Binder mutations at the Miro domain of mitochondrial Rho GTPase 1

The starting design was a helical minibinder of 73 residues, modelled with its first and third helices against strands and nearby loops of the Miro domain of Caenorhabditis briggsae mitochondrial Rho GTPase 1. All structures and outcomes here came from computational prediction, and none was measured.

Target sequence: RKVFQCLVVGAKDAGKTVFMQSLAGRGMSDVAQIGRRHSPFVINRVKVKEESKYLLLREVDVLSPQDALGSGETSADVVAFLYDVSNPDSFAFCATVYQKYFYRTKTPCVMIATKVEREEVDQRWEIPPEEFCKQFELPKPIKFSSSNIGQSNSPIFEQLAMMAVY

Starting binder sequence: MTQEELLQEAKDILKERKVNVDPELDGMLEFWAEQDFPNAKSEEDFNYGIQEIVTHAQHVDLARKREEERLLQ

On binder helix 1, Glu9, Ile13, Glu16 and Arg17 covered the target's N-terminal segment and its Ile43, Tyr54 and Leu56. Helix 3 ran along the target strand from Phe41 to Arg45. Every mutation was made in the binder, and each trial was compared with the reference, the best design up to that point.

Trial 1 put leucine in place of Glu9, valine in place of Thr55 and tyrosine in place of Gln58, and ranked far lower. Glu9 had formed a salt bridge with target Lys2 and a hydrogen bond with target Tyr54, neither of which leucine can make. The other two positions had rested on target Phe41. No reliable pose emerged to show the new contacts.

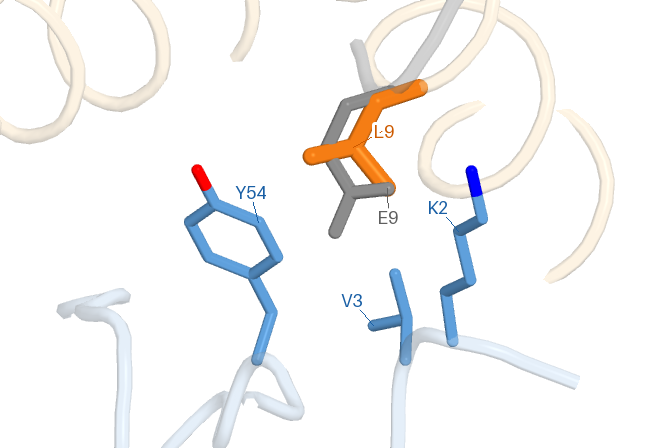
Leucine (orange) in place of Glu9 (gray), with target Lys2, Val3 and Tyr54 (blue) and the old binder overlaid on the new pose. Throughout, dashed lines are the polar contacts of just the one model drawn; some don't hold up in repeat predictions, and the text doesn't count them.

Trial 2 combined tryptophan in place of Glu16, lysine in place of Arg17 and isoleucine in place of Gln51. Predicted binding was much weaker. The original residues had hydrogen-bonded to the target's N-terminal backbone, Gln5 and Asn44, respectively. The variant could not be placed with confidence, and the cost of each mutation was unresolved.

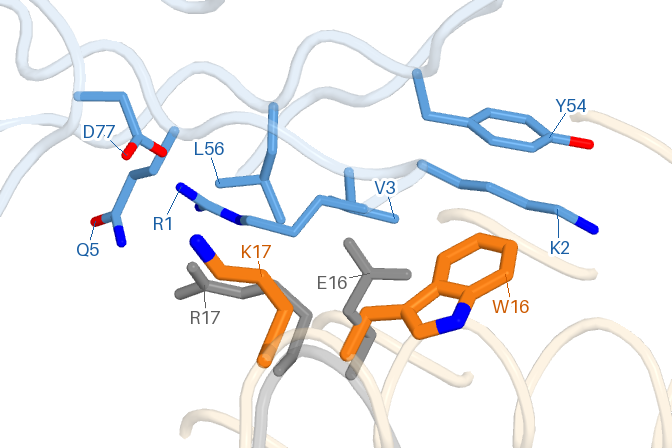
Tryptophan in place of Glu16 and lysine in place of Arg17, with target Arg1, Lys2, Val3 and Gln5.

With tyrosine in place of Gln51, aspartate in place of His56 and glutamate in place of Gln58, trial 3 ranked far lower. Tyr51 touched a hydrophobic target patch around Val42 and Ile43 but lacked the hydrogen bond to target Asn44. Asp56 gained a salt bridge to target Arg37, Glu58 stayed on target Phe41, and binder Glu52 lost its pairing with target Arg26. These mixed changes pointed to no single cause.

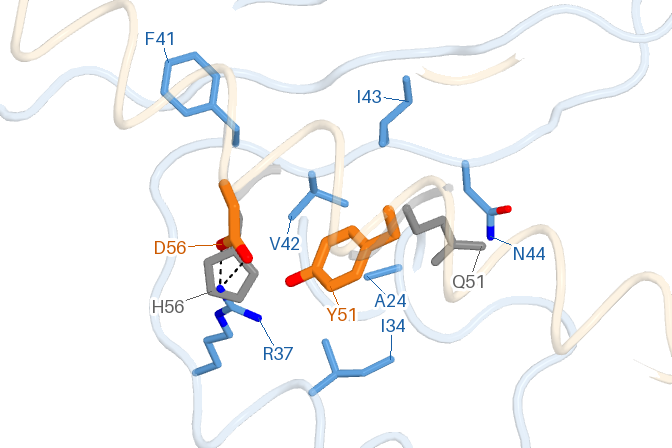
Tyrosine in place of Gln51 and aspartate in place of His56, with target Arg37, Val42, Ile43 and Asn44.

In trial 4, tryptophan in place of Glu16 alone was expected to hurt greatly. The glutamate had paired with target Arg1 and accepted hydrogen bonds from the backbone of target Lys2 and Val3. A bulky indole can reproduce neither interaction, which may be partly why no dependable pose was found.

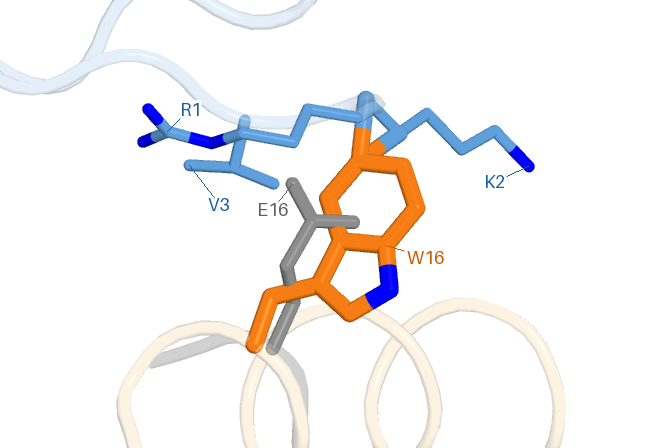
Tryptophan in place of Glu16, with target Arg1, Lys2 and Val3.

Trial 5 introduced tyrosine in place of Ile13, glutamine in place of Asn47 and glutamate in place of His56, and ranked far below the reference. Ile13 had nestled among target Val3, Ile43 and Tyr54, Asn47 had hydrogen-bonded to target Arg45, and His56 had no lasting partner. Tyrosine may have crowded the hydrophobic patch, but the pose was too uncertain to tell.

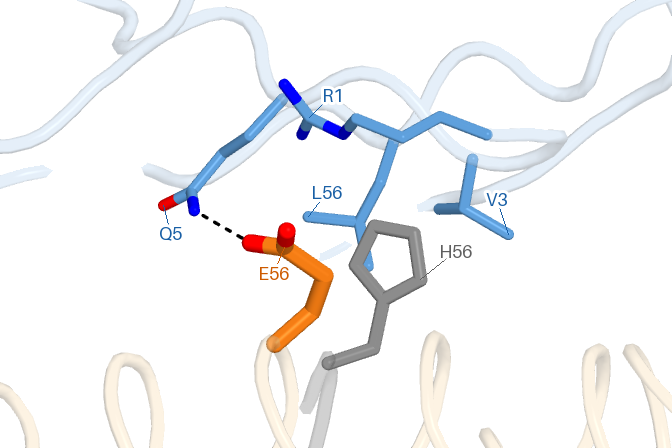
Glutamate in place of His56, with target Arg1, Val3, Gln5 and Leu56 and the old binder overlaid on the new pose.

Trial 6 tested glutamine in place of Glu16, and predicted binding weakened sharply. Gln16 kept the hydrogen bonds to the backbone of target Lys2 and Val3, but its neutral amide could not form the salt bridge with target Arg1. Binder Arg17 also lost its packing against target Val3 and Gln5. Since the side chains are similar in size, the charge probably helped seat helix 1 in this design.

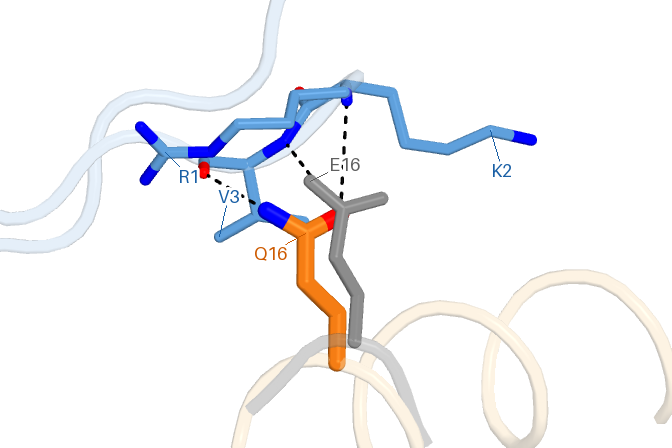
Glutamine in place of Glu16, with target Arg1, Lys2 and Val3.

Isoleucine in place of Glu9, tryptophan in place of Ile13 and glutamine in place of Glu16 made up trial 7, which ranked far lower. These mutations removed the acids facing target Arg1 and Lys2 and enlarged the residue between them. No trustworthy pose resulted. Gln16 had been costly alone, so the effects of the others remained unclear.

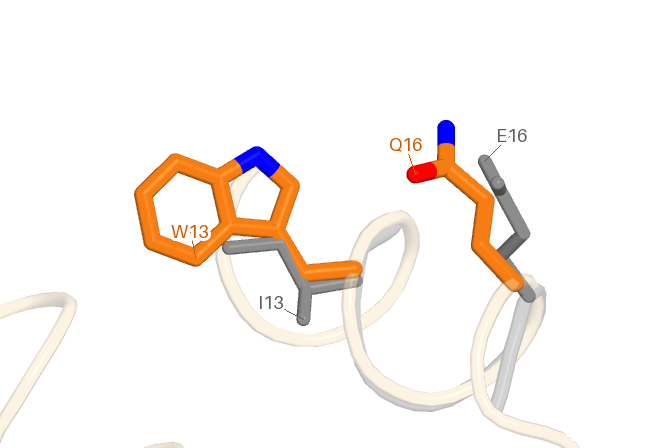
Glutamine in place of Glu16 and tryptophan in place of Ile13, with the old binder overlaid on the new pose.

Trial 8 used aspartate in place of Glu16, glutamine in place of Arg17 and tryptophan in place of Asn47, a set expected to hurt badly. Asp16 still bonded to the backbone of target Val3 but lost target Arg1 and Lys2, perhaps for lack of reach. Gln17 kept a hydrogen bond to target Gln5 but left target Leu56, while Trp47 lay against target Arg45 and Tyr54. Binder Ile13 also came away from target Ile43.

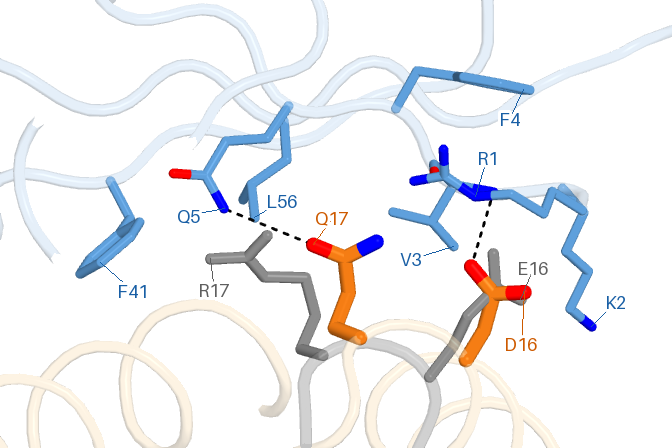
Glutamine in place of Arg17 and aspartate in place of Glu16, with target Arg1 through Gln5, Phe41 and Leu56.

Tyrosine in place of Glu9, the only mutation in trial 9, gave much weaker predicted binding. The binder's placement was uncertain, but the old contacts suggested a reason: a large neutral ring could not replace a carboxylate that engaged both Lys2 and Tyr54 of the target.

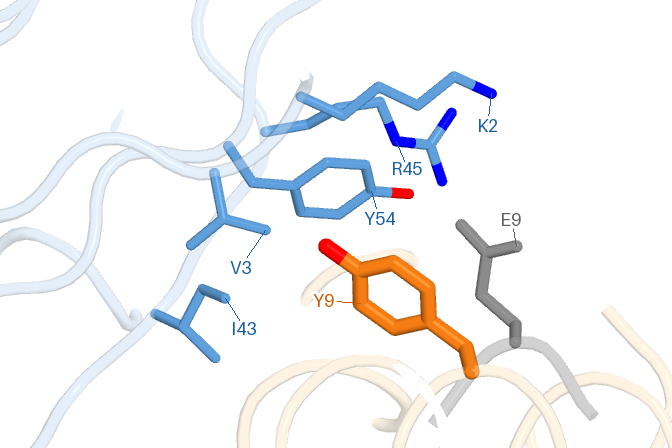
Tyrosine in place of Glu9, with target Lys2, Val3, Ile43, Arg45 and Tyr54.

Trial 10 put valine in place of Glu9, glutamine in place of Glu52 and aspartate in place of Arg66, and ranked far lower. It removed the acids paired with target Lys2 and Arg26, along with a positive charge close to target Arg58. Any relief of repulsion was apparently outweighed, though there was no credible pose to inspect.

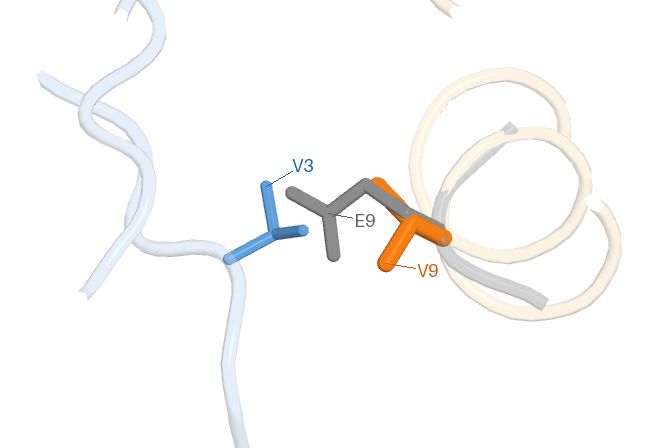
Valine in place of Glu9, with target Val3 and the old binder overlaid on the new pose.

Trial 11 combined isoleucine in place of Asp36, asparagine in place of Gln51 and phenylalanine in place of His56. It ranked higher and became the reference. Where Gln51 had bonded to target Asn44, the shorter Asn51 hydrogen-bonded to the backbone of target Ile43, an interaction well suited to an amide beside a strand. Ile36, on helix 2, only grazed target Val31, and Phe56 had no consistent partner. The pose shifted, bringing binder Trp32 onto target Ile34 and binder Asp45 onto target Met28, while binder Glu52 lost its salt bridge. No one mutation could be credited.

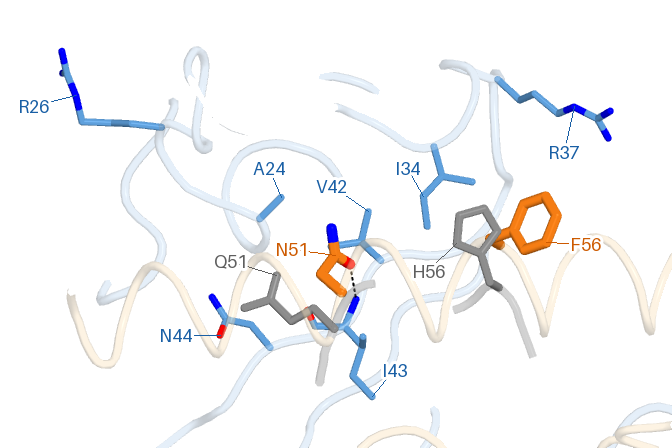
Asparagine in place of Gln51 and phenylalanine in place of His56, with target Ile34, Arg37, Val42, Ile43 and Asn44.

With leucine in place of Arg17, methionine in place of Trp32 and aspartate in place of His59, trial 12 had stronger predicted binding, and all three were carried forward. Leu17 gave up a hydrogen bond but still packed against target Val3, Gln5 and Leu56, and Met32 retained target Ile34. Asp59 hydrogen-bonded to target Ser39, which histidine had only touched. A nonpolar residue at position 17 may suit this partly hydrophobic patch near basic target residues, although it was not tested alone.

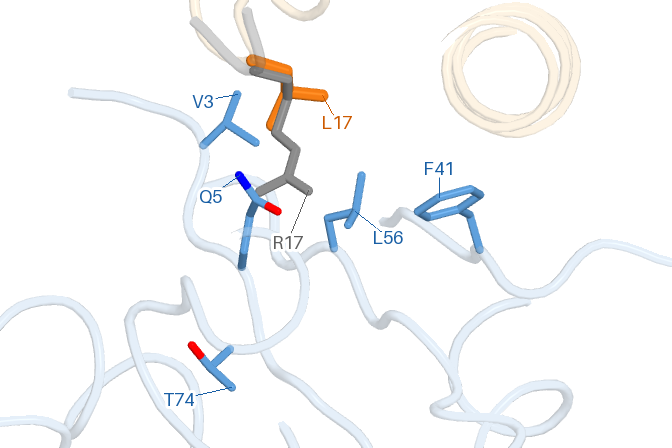
Leucine in place of Arg17, with target Val3, Gln5, Phe41 and Leu56.

Trial 13 tested aspartate in place of Asn47 and ranked about level, leaving the reference unchanged. Asn47 had only brushed target Asn44 and Arg45, whereas Asp47 formed a salt bridge with that arginine. The pairing may have been offset by the cost of shedding water, or by lost packing between binder Glu9 and target Tyr54.

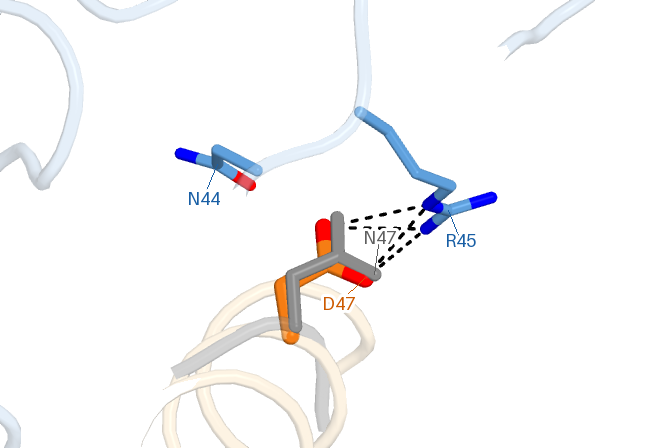
Aspartate in place of Asn47, with target Asn44 and Arg45.

Trial 14 brought together glutamine in place of Glu16, leucine in place of Asp45 and phenylalanine in place of Thr55. Predicted binding was far weaker. Gln16 kept its hydrogen bonds to the target backbone but left target Arg1, and Leu45 lost target Met28. Thr55 had fitted against target Phe41 and Val42, whereas the larger Phe55 met target Ser39. In the shifted pose, binder Tyr48 also left target Gly27 and Met28.

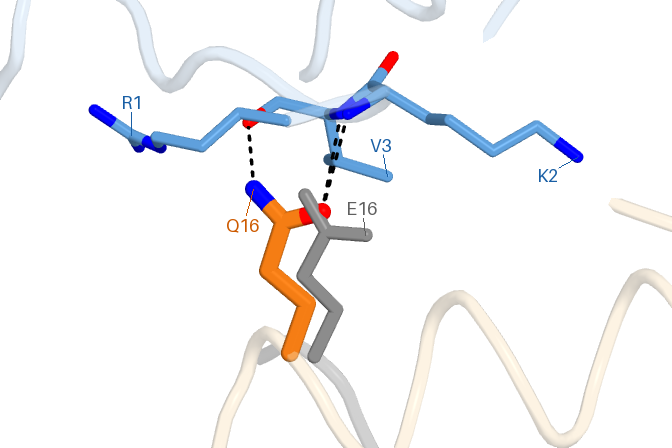
Glutamine in place of Glu16, with target Arg1, Lys2 and Val3.

Trial 15 isolated leucine in place of Asp45, which made little difference to predicted binding and was not kept. Its contact with target Met28 disappeared, while binder Glu44 gained a possibly compensating hydrogen bond to the backbone of target Gly27. The drop in trial 14 therefore probably came from Gln16, Phe55 or both.

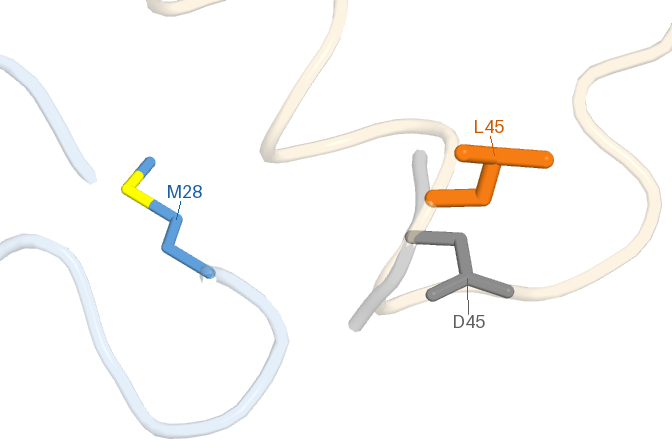
Leucine in place of Asp45, with target Met28.

Trial 16 put tyrosine in place of Glu16, aspartate in place of Asn47 and leucine in place of Gln58. It ranked about the same, so the reference stood. Tyr16 lay against target Arg1 and Val3 and traded glutamate's hydrogen bonds for one to the backbone of that arginine. Asp47 paired with target Arg45, and Leu58 touched target Phe41 and Leu56. A charge at position 16 was thus dispensable in this setting, perhaps because the ring or the accompanying mutations compensated.

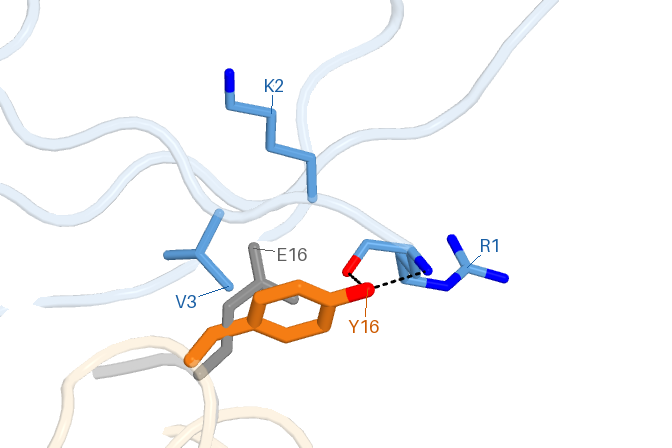
Tyrosine in place of Glu16, with target Arg1, Lys2 and Val3.

In trial 17, leucine in place of Gln58 alone was expected to help slightly, and it was kept. Glutamine had rested on target Phe41, and leucine held that contact while also reaching target Leu56. The small gain plausibly came from covering these hydrophobic residues with a nonpolar side chain.

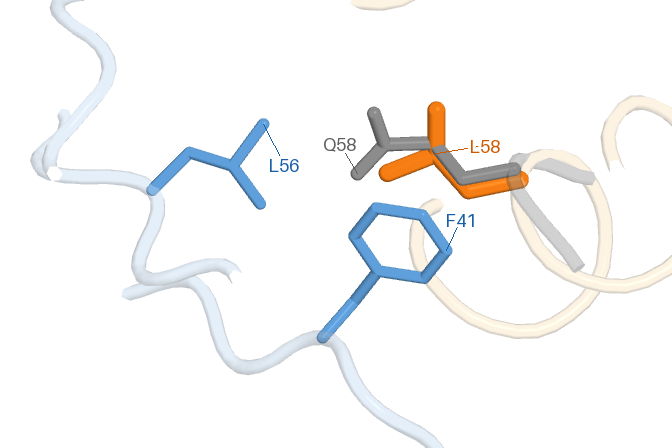
Leucine in place of Gln58, with target Phe41 and Leu56.

The best design overall was that of trial 17, carrying Leu17, Met32, Ile36, Asn51, Phe56, Leu58 and Asp59. It ranked far higher than the start, and its interface was predicted with confidence.

Final binder sequence: MTQEELLQEAKDILKELKVNVDPELDGMLEFMAEQIFPNAKSEEDFNYGINEIVTFALDVDLARKREEERLLQ

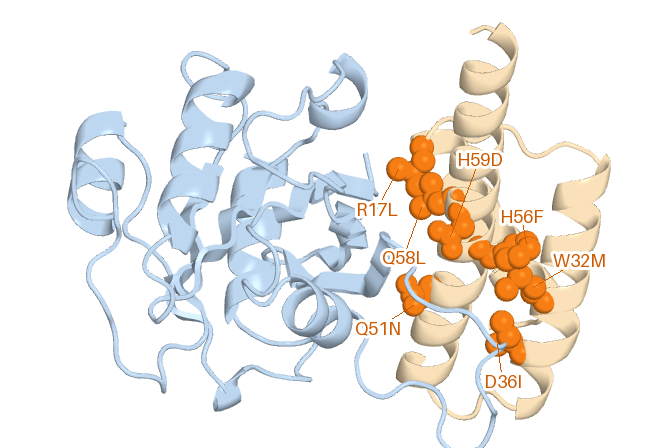
The final complex, with the target pale blue, the binder pale orange and side chains that differ from the start as orange spheres.

Against this target, the predictions favored a hydrophobic center bordered by acidic and polar side chains. On binder helix 1, the aliphatic Ile13 and Leu17 covered target Val3, Ile43, Tyr54 and Leu56. Binder Glu9 paired with target Lys2 and Arg45, and binder Glu16 held the target's N-terminal backbone. On helix 3, the favored arrangement had Val54, the small Thr55, Leu58 and Leu62 along target Phe41 to Ile43, with the short polar Asn51 and Asp59 bonding to the target's Ile43 backbone and Ser39. Binder Met32, Ile36 and Tyr48 added packing at target Ile34 and Met28. Most retained mutations arrived in groups, so their individual value remained uncertain.

The predictions disfavored hydrophobic or aromatic replacements for binder Glu9, and glutamine or tryptophan at position 16, although tyrosine there was tolerated in one combination. Aromatic residues at binder positions 13, 51, 55 and 58 appeared only in combinations that ranked far lower, which made them suspect without proving them responsible. Binder positions 45 and 47 tolerated the single mutations tried, and an added salt bridge at 47 brought no clear predicted gain.